# Editing a minibinder against Transaldolase A

The target was Transaldolase A from Gammaproteobacteria.

Target sequence, possibly a single domain: MIKIASTWQGIRAAEILEKEGINCNLTLLFSEAQARACAEAGVYLISPFVGRILDWYKANSDKKEYAPAEDPGVISVTKIYNYYKEYGYNTVVMGASFRNVGEITELAGCDRLTIAPPLLKELQENSTALVRKLEYKGEVKTKPQPLTEAEFYWQHNSDAMAVEKLAEGIRKFAIDQEKLEAMLAAKL

Starting minibinder: DDDDDDDLLFQSELELGGVDYVIIVYKRDGFVYVIIVNLTTETAKRERFPDDDDDVDDLVLPLV

The predicted pose of the binder on its target:
């Protein structure tokens, strides 16, 4: 399974790879537009970030403390999970990047969760019974028309958090572009 | 904490000779992989290098 950043072009690349039998994990996923485009592309799995979303809202608003049910990362993954179940998408939703156990317990019933060892230990030491939180019980609706590229950018770019966090993730790549282009010319 | 992106080294979109590519570079099991996706022909190929290969070492810049 190959990790791919959830740019429009990355999602298109994942669609091609999935058709060739290569399963993809779409990461750096922050907006509902990204989640929708991934489902429409038929990708195997998405890794929406929970704690990185919380970090942004803490840094960019007056609210510095969030109850688990009010955590914007929890709300985001919950919306994505329900959207996928509502329209019958088979893409696996894996919640990732947790800051606290409350985010994890509030997402109980998600398809998958990536839990860091310190938080897993904290969960094991908690005697409180877990309650399933994510369960879609509604009717499965007919899928909408796929997003066009223009619709994707319009929706994604209206989410300041998602734009900033995706760009940050891409900016952290440190590759000599001239050497990359030379290497590709030799291999193409 | 959980760094799901630690094995994704690089991703870029580029145009060469009028062809649109997506380049994905990732590390796994002591190897570096370069996936070249041609968005125009809808094809892909993967190249594999040992992670100590000189060509691979030349790709990764020191962080500033």
């Amino acid at each position: 399974m190959i990790k791919i950043a959830s740019t429009w072009q990355g999602i298109r690349a994942a669609e091609i790879l999935e058709k060739e039998g290569i399963n993809c994990n779409l990461t750096l996923l922050f907006s509902e537009a990204q989640a929708r485009a991934c489902a429409e592309a038929g990708v195997y799995l998405i890794s929406p970030f929970v704690g990185r979303i919380l970090d942004w809202y803490k840094a960019n608003s007056d609210k510095k403390e969030y109850a688990p049910a009010e955590d914007p990362g929890v709300i985001s993954v919950t919306k994505i999970y329900n959207y996928y179940k509502e329209y019958g998408y088979n893409t696996v939703v894996m919640g990732a990047s947790f800051r606290n156990v409350g985010e994890i317990t509030e997402l109980a019933g998600c398809d998958r969760l990536t839990i860091a060892p310190p938080l897993l230990k904290e969960l094991q030491e908690n005697s409180t019974a877990l309650v399933r939180k994510l369960e879609y019980k509604g009717e499965v609706k007919t899928k909408p028309q796929p997003l066009t590229e223009a619709e994707f950018y319009w929706q994604h770019n209206s989410d300041a958090m998602a734009v900033e966090k995706l760009a940050e993730g891409i900016r952290k790549f440190a590759i000599d572009q001239e050497k990359l282009e030379a290497m590709l010319a030799a291999k193409l | 904490d959980d760094d799901d992106d630690d094995d994704l080294l690089f991703q870029s979109e580029l145009e060469l000779g009028g062809v649109d590519y997506v380049i994905i570079v990732y590390k796994r099991d002591g190897f570096v992989y370069v996936i070249i996706v041609n968005l125009t022909t809808e094809t892909a190929k993967r190249e594999r290098f040992p992670d100590d290969d000189d060509d691979v070492d030349d790709l990764v810049l020191p962080l500033v």

Nothing here was measured in an experiment: the structures and the binding outcomes are all predictions.

## The binder's first strand

The first candidate paired L8E, in the binder's opening loop, with F10L, in its first strand. As I read the prediction, this was a non-event for binding. L8 had rested against target K3, I4, A5 and F173, whereas glutamate found no lasting partner. At position 10, leucine kept target F173 and I175 but fell short of L180. That hydrophobic coverage seemed dispensable, and the starting design remained the running best.

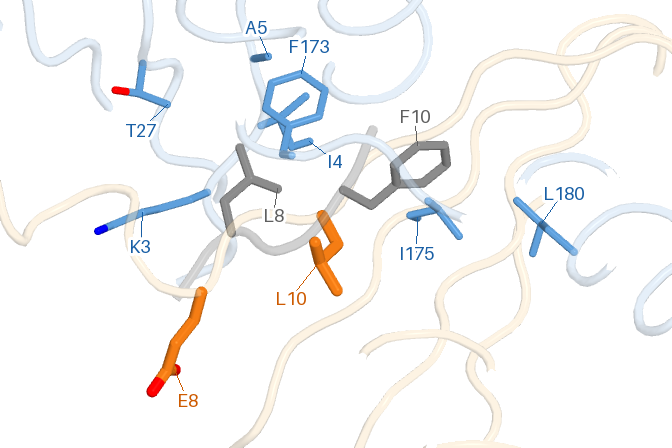
F10L and L8E near target K3, I4, A5, F173, I175 and L180, with old side chains in gray, new ones in orange and target residues in blue. The close-ups each come from a single predicted structure, whose polar contacts are dashed; the discussion ignores those that don't recur across predictions.

With Q11S in the first strand and T43D in the fourth, interaction with the target was predicted to be disfavoured. Binder Q11 had hydrogen-bonded to the backbone of target A5 and nestled against A5 and F173, while binder T43 only grazed target I16 and E20. Serine may have been too short to replace glutamine, but the variant could not be placed reliably, so its contacts were unknown.

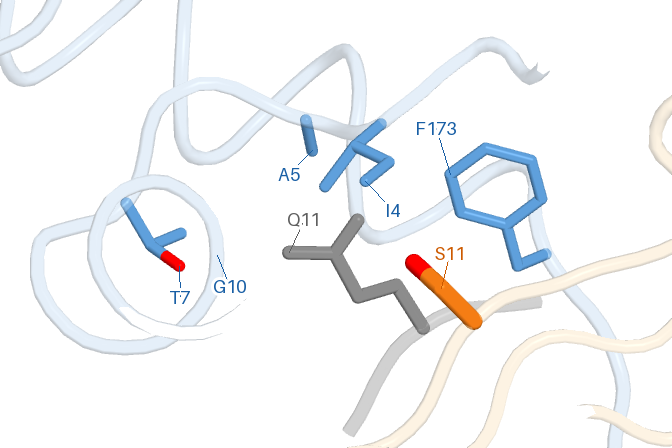
Q11S beside target I4, A5, T7, G10 and F173.

Binding was next modelled for Q11L with T43V, which hurt it badly. Again, no trustworthy pose emerged. Leucine is close to glutamine in size, but its side chain cannot form a hydrogen bond, so losing the link to target A5 was a plausible cause. A contribution from T43V could not be excluded.

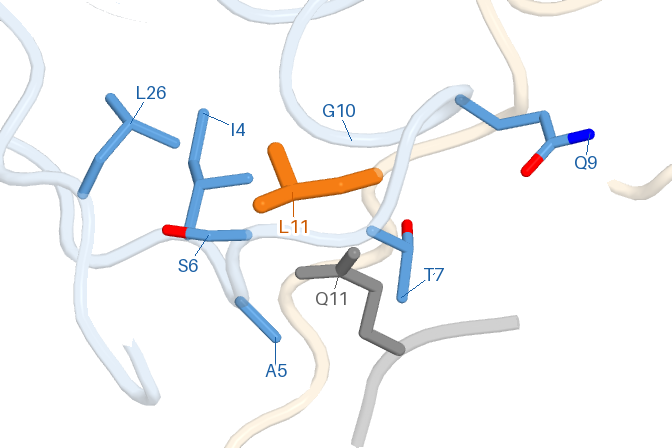
Q11L, laid onto the earlier design's pose, among target I4, A5, S6, T7 and Q9.

## Along the target's helices

The computed verdict on L14W in the first strand and L39M in the loop after the third was affinity-neutral. Binder L14 had only brushed target L184, and tryptophan spread across L180, E181 and L184. Methionine kept the old leucine's contact with target R12 and exchanged Q9 for A13 and I16. Touching more surface brought no clear advantage, so the starting design still stood.

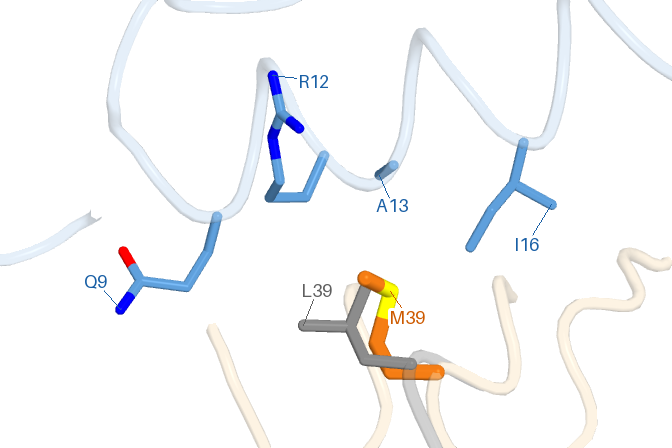
L39M alongside target Q9, R12, A13 and I16.

The candidate combining F10L with D57V, in the binder's helix, gained predicted affinity and became the running best. D57 had lacked a stable partner, but valine settled against target L180 and M183, whose nonpolar side chains suit it better than they do a charged aspartate. Position 10 kept target I175 and L180 and traded F173 for Q177. The pose also shifted, giving binder L9 backbone hydrogen bonds to target A174 and I175 while binder I36 and F49 lost contacts. D57V was the tempting explanation, since F10L had appeared in a neutral pair, but neither edit was tried alone.

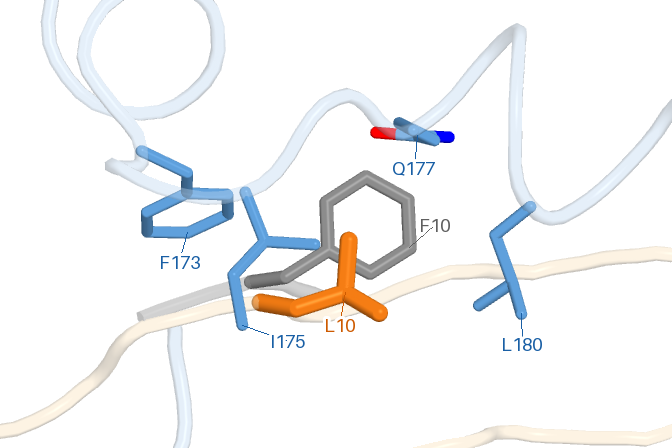
F10L with target F173, I175, Q177 and L180.

Adding S12A in the first strand and E42R in the fourth was, by my reading, a predicted gain for binding, and both edits were carried forward. Alanine gave up serine's hydrogen bond to target E181 but stayed against Q177. Arginine preserved the glutamate's contact with target I16 and added a salt bridge to E15, although it also approached the positively charged K19. The new charge pairing may have outweighed that repulsion, though S12A could also have contributed.

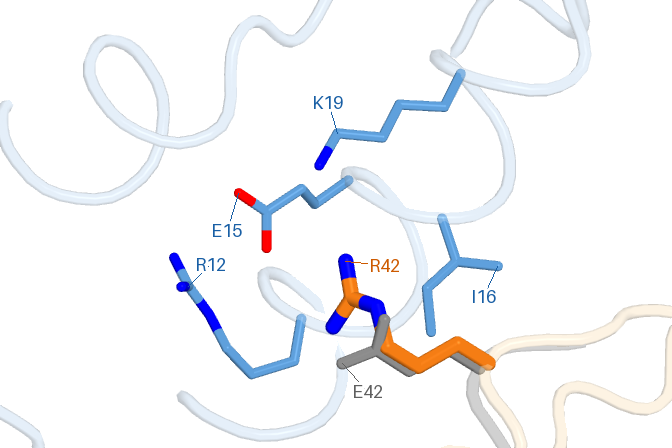
E42R facing target R12, E15, I16 and K19.

## Around target A5, T7 and Q9

Under Q11L plus V64A, at the binder's last residue, the modelled interaction was strongly disfavoured. Leucine lay against target I4 and A5, but glutamine's hydrogen bonds to the A5 backbone and to T7 were gone, as was its contact with F173. Alanine lost the valine's hold on target L184, and the binder shifted. Q11L had now fared badly with different companions, suggesting that nonpolar contact could not replace the glutamine's polar bonds.

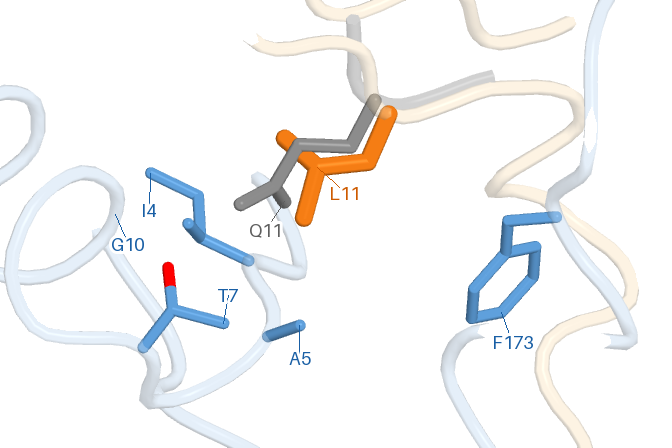
Q11L next to target I4, A5, T7, G10 and F173.

Binding was evaluated for E13S in the first strand with V56I and L61A in the helix, and the trio was predicted to help. It became the running best. Serine dropped the glutamate's hydrogen bond to target T7 while keeping the contact with Q9 and a main-chain bond to Q177. Binder L61 had leaned on target M183, L184 and K187; alanine kept M183 and hydrogen-bonded to K187 through its backbone. Position 56 only skimmed target D176, before and after. Smaller side chains may have let the binder seat better, but no single edit could be credited.

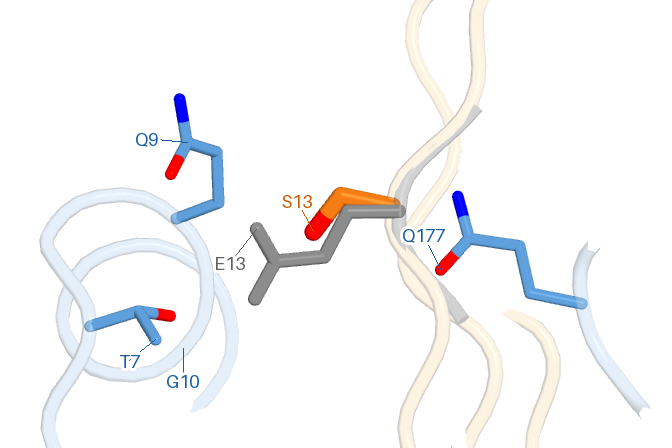
E13S near target T7, Q9, G10 and Q177.

For Q11N with L39F, the prediction was sharply affinity-reducing. No dependable pose was found. Asparagine retains glutamine's amide on a chain one carbon shorter, which may have left the backbone of target A5 out of reach. Phenylalanine might also have been too bulky for the spot that leucine occupied against target Q9, R12 and A13.

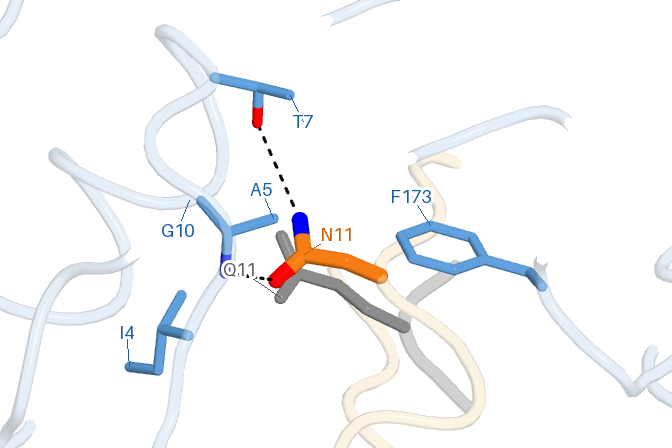
Q11N with target I4, A5, T7, G10 and F173.

The variant carrying S13Q and the helix edit V60W lost predicted affinity. Glutamine gained a hydrogen bond to target Q9, but the main-chain bond from position 13 to target Q177 disappeared. Binder V60 had sat against target L180, whereas tryptophan made no consistent contact. Binder A12 also let go of target Q177, so the new bond apparently failed to make up for a looser fit along that target helix.

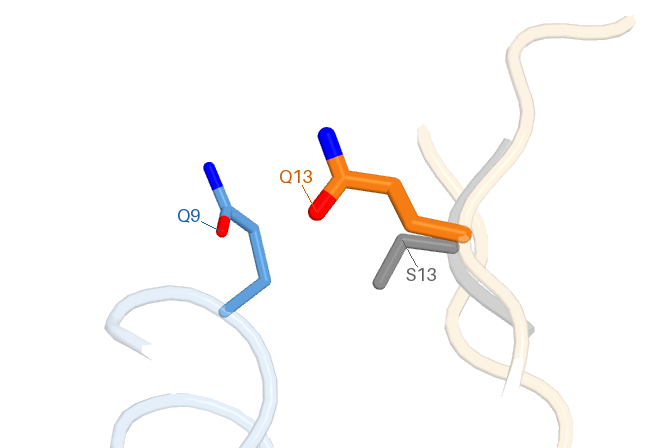
S13Q beside target Q9.

## The binder's later strands and opening loop

I read the prediction for V37L, in the third strand, with L39K as a large loss for binding. V37 had covered a hydrophobic patch formed by target A13, I16 and L17. Leucine, though larger, no longer touched target L17, and neither did binder I35. Lysine held none of L39's contacts with target Q9, R12 and A13, perhaps because a positive charge was unwelcome beside R12. Either edit could have disturbed the patch.

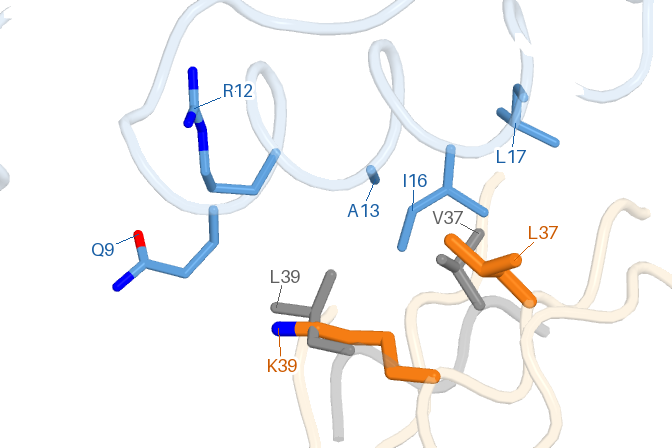
V37L and L39K opposite target Q9, R12, A13, I16 and L17.

With R46K in the fourth strand and the reversion I56V, interaction was expected to be disfavoured. Binder R46 had made only glancing contact with target I2 and I22, as had binder I56 with target D176, and neither replacement engaged the target steadily. Binder A44 lost its backbone hydrogen bond to target E20, but other polar contacts appeared. The contacts did not clearly explain this result.

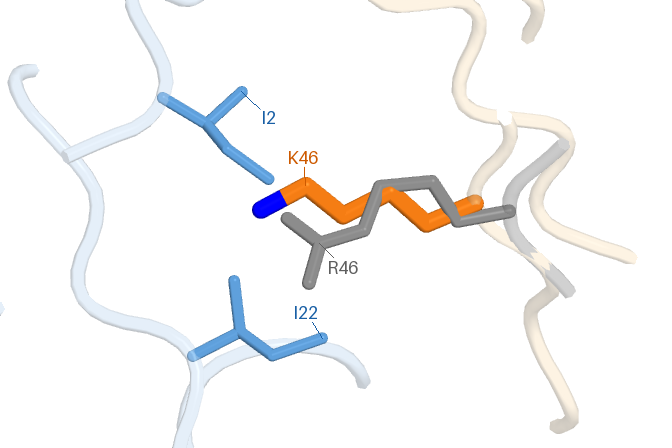
R46K near target I2 and I22.

Binding was computed for D2S in the opening loop with I23P in the second strand, a pair that neither helped nor hurt and was not kept. Binder D2 had formed salt bridges with target R52 and R99 and a hydrogen bond with S97. Serine retained none of these, although binder D1 picked up a bond to target S97. Proline, like isoleucine, scarcely reached target L180. Neighbouring aspartates in this acidic loop may have covered for the missing one.

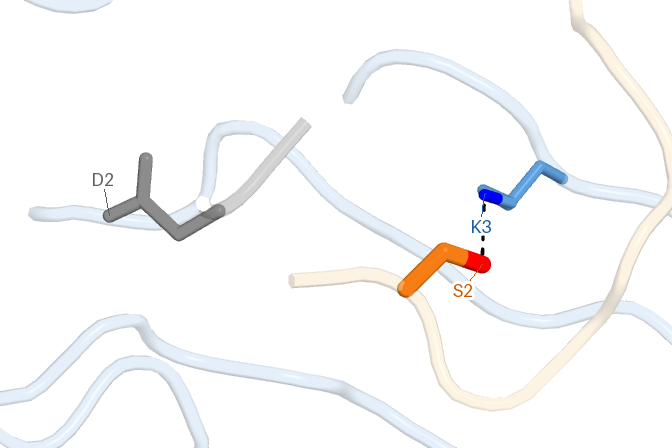
D2S, with the old binder laid onto the new pose and target K3 drawn.

D2W with V60Y came out as affinity-reducing in the prediction. Tryptophan exchanged the aspartate's polar network for contact with target A116 and P117. Tyrosine lost the valine's contact with target L180, and binder S13 lost its backbone bond to target Q177. Since removing D2 had been tolerated and the V60W candidate had shown similar losses, a bulky ring at position 60 was the likelier culprit, though it was never isolated.

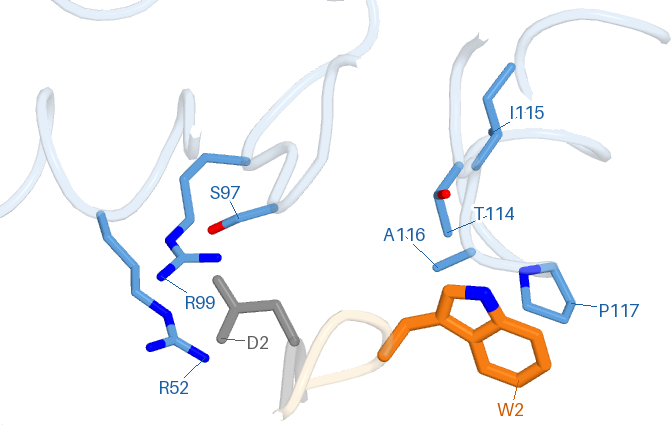
D2W among target R52, S97, R99, A116 and P117.

The variant with V37N and the fourth-strand edit A44I lost modelled affinity. Asparagine stayed against target A13 and I16 and hydrogen-bonded to the A13 backbone, but gave up L17. Isoleucine touched target L17 and E20, while the backbone bond that alanine had made to E20 vanished. Both replacements for V37, nonpolar and polar, had now lost target L17, hinting that valine's compact, branched shape mattered.

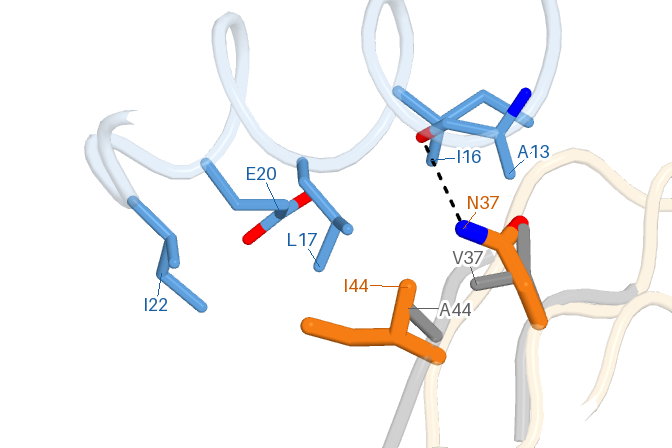
V37N and A44I with target A13, I16, L17, E20 and I22.

## Near the ends of the target chain

To my eye, the first-strand edits L9K and L16M were a predicted non-event for binding, leaving the running best unchanged. L9 had only grazed target F173, and lysine did little more, brushing F173 and D176. Methionine moved the contact at position 16 from target L188 to L184. A charge at the fringe and a swap between hydrophobic partners both appeared easy to accommodate.

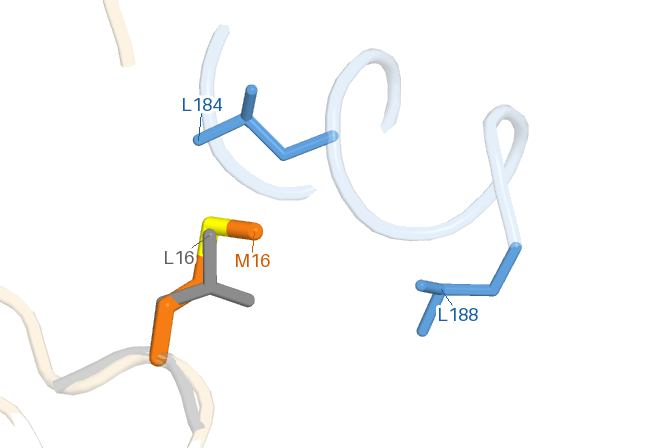
L16M beside target L184 and L188.

Under Y26E in the second strand, together with I56H and P62I in the helix, the computed interaction was disfavoured. Glutamate kept tyrosine's contact with target I2 and added a hydrogen bond to the backbone of K3. Histidine remained at the edge of target D176, and isoleucine lost proline's faint touch on target K187. An aromatic ring may have suited the nonpolar target I2 better than a carboxylate did, but the contacts gave no clear cause.

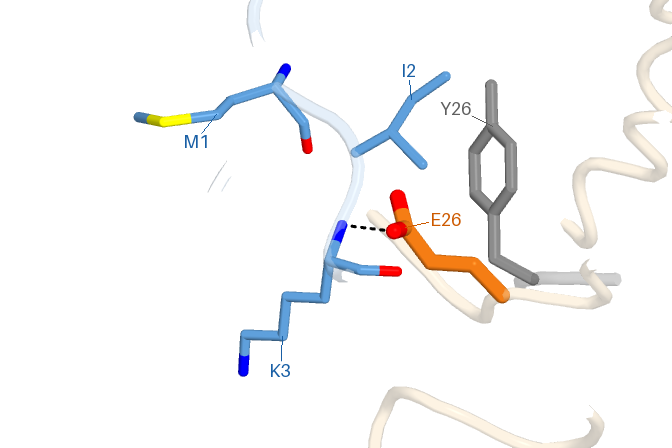
Y26E next to target M1, I2 and K3.

Binding was modelled for L8Y with L14F, which hurt it. Tyrosine kept the leucine's contact with target F173 and also reached K3. Phenylalanine held target L184 but lost L180, which L14 had touched. Binder L10 also parted from target F173, and binder V57 from target D176, so the larger rings may have unsettled the surrounding fit.

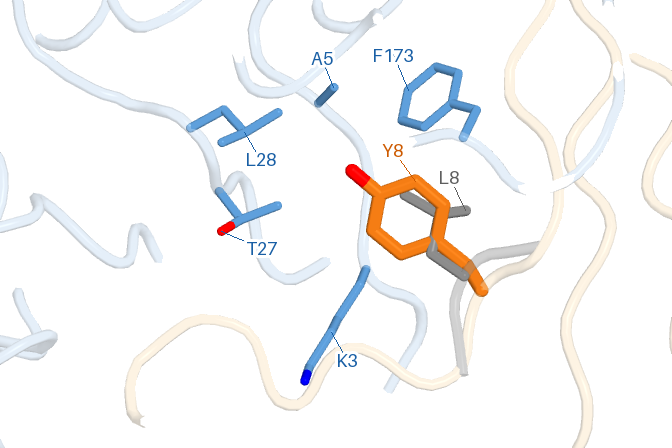
L8Y among target K3, A5, T27, L28 and F173.

## The whole interface

The best design overall carried F10L, S12A, E13S, E42R, V56I, D57V and L61A. It was predicted to bind far better than the start, and its interface was modelled with confidence.

Final sequence: DDDDDDDLLLQASLELGGVDYVIIVYKRDGFVYVIIVNLTTRTAKRERFPDDDDDIVDLVAPLV

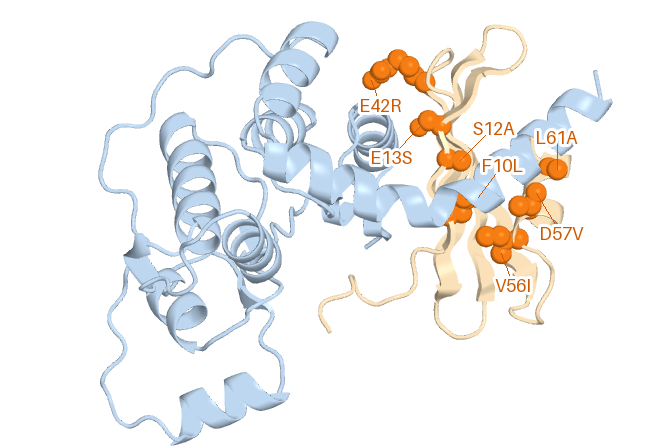
The final complex, with the target in pale blue, the binder in pale orange and side chains that differ from the start as orange spheres.

The predictions favoured glutamine at binder position 11, where it reached the backbone of target A5. Every candidate with serine, asparagine or leucine there did worse, although each carried another edit. They also favoured valine at position 37 against target A13, I16 and L17, and a nonpolar, nonaromatic side chain at position 39: methionine was tolerated in place of leucine, while candidates with lysine or phenylalanine fell far behind. Binder I24, Y26 and I35 extended this hydrophobic face over target I2, I4 and L17.

Along the target helix bearing L180, M183 and L184, the preferred design used modest nonpolar side chains, namely binder L14, V57, V60 and A61, with small residues at positions 12 and 13 beside target Q177. Arginine at position 42, paired with target E15, belonged to a favourable candidate, whereas the salt bridges of binder D2 appeared replaceable.

On this evidence, the edits to avoid were replacing binder Q11 or V37, putting a positive charge at position 39, and placing a large aromatic ring at position 60. Added bulk or an extra hydrogen bond was no guarantee of better predicted binding.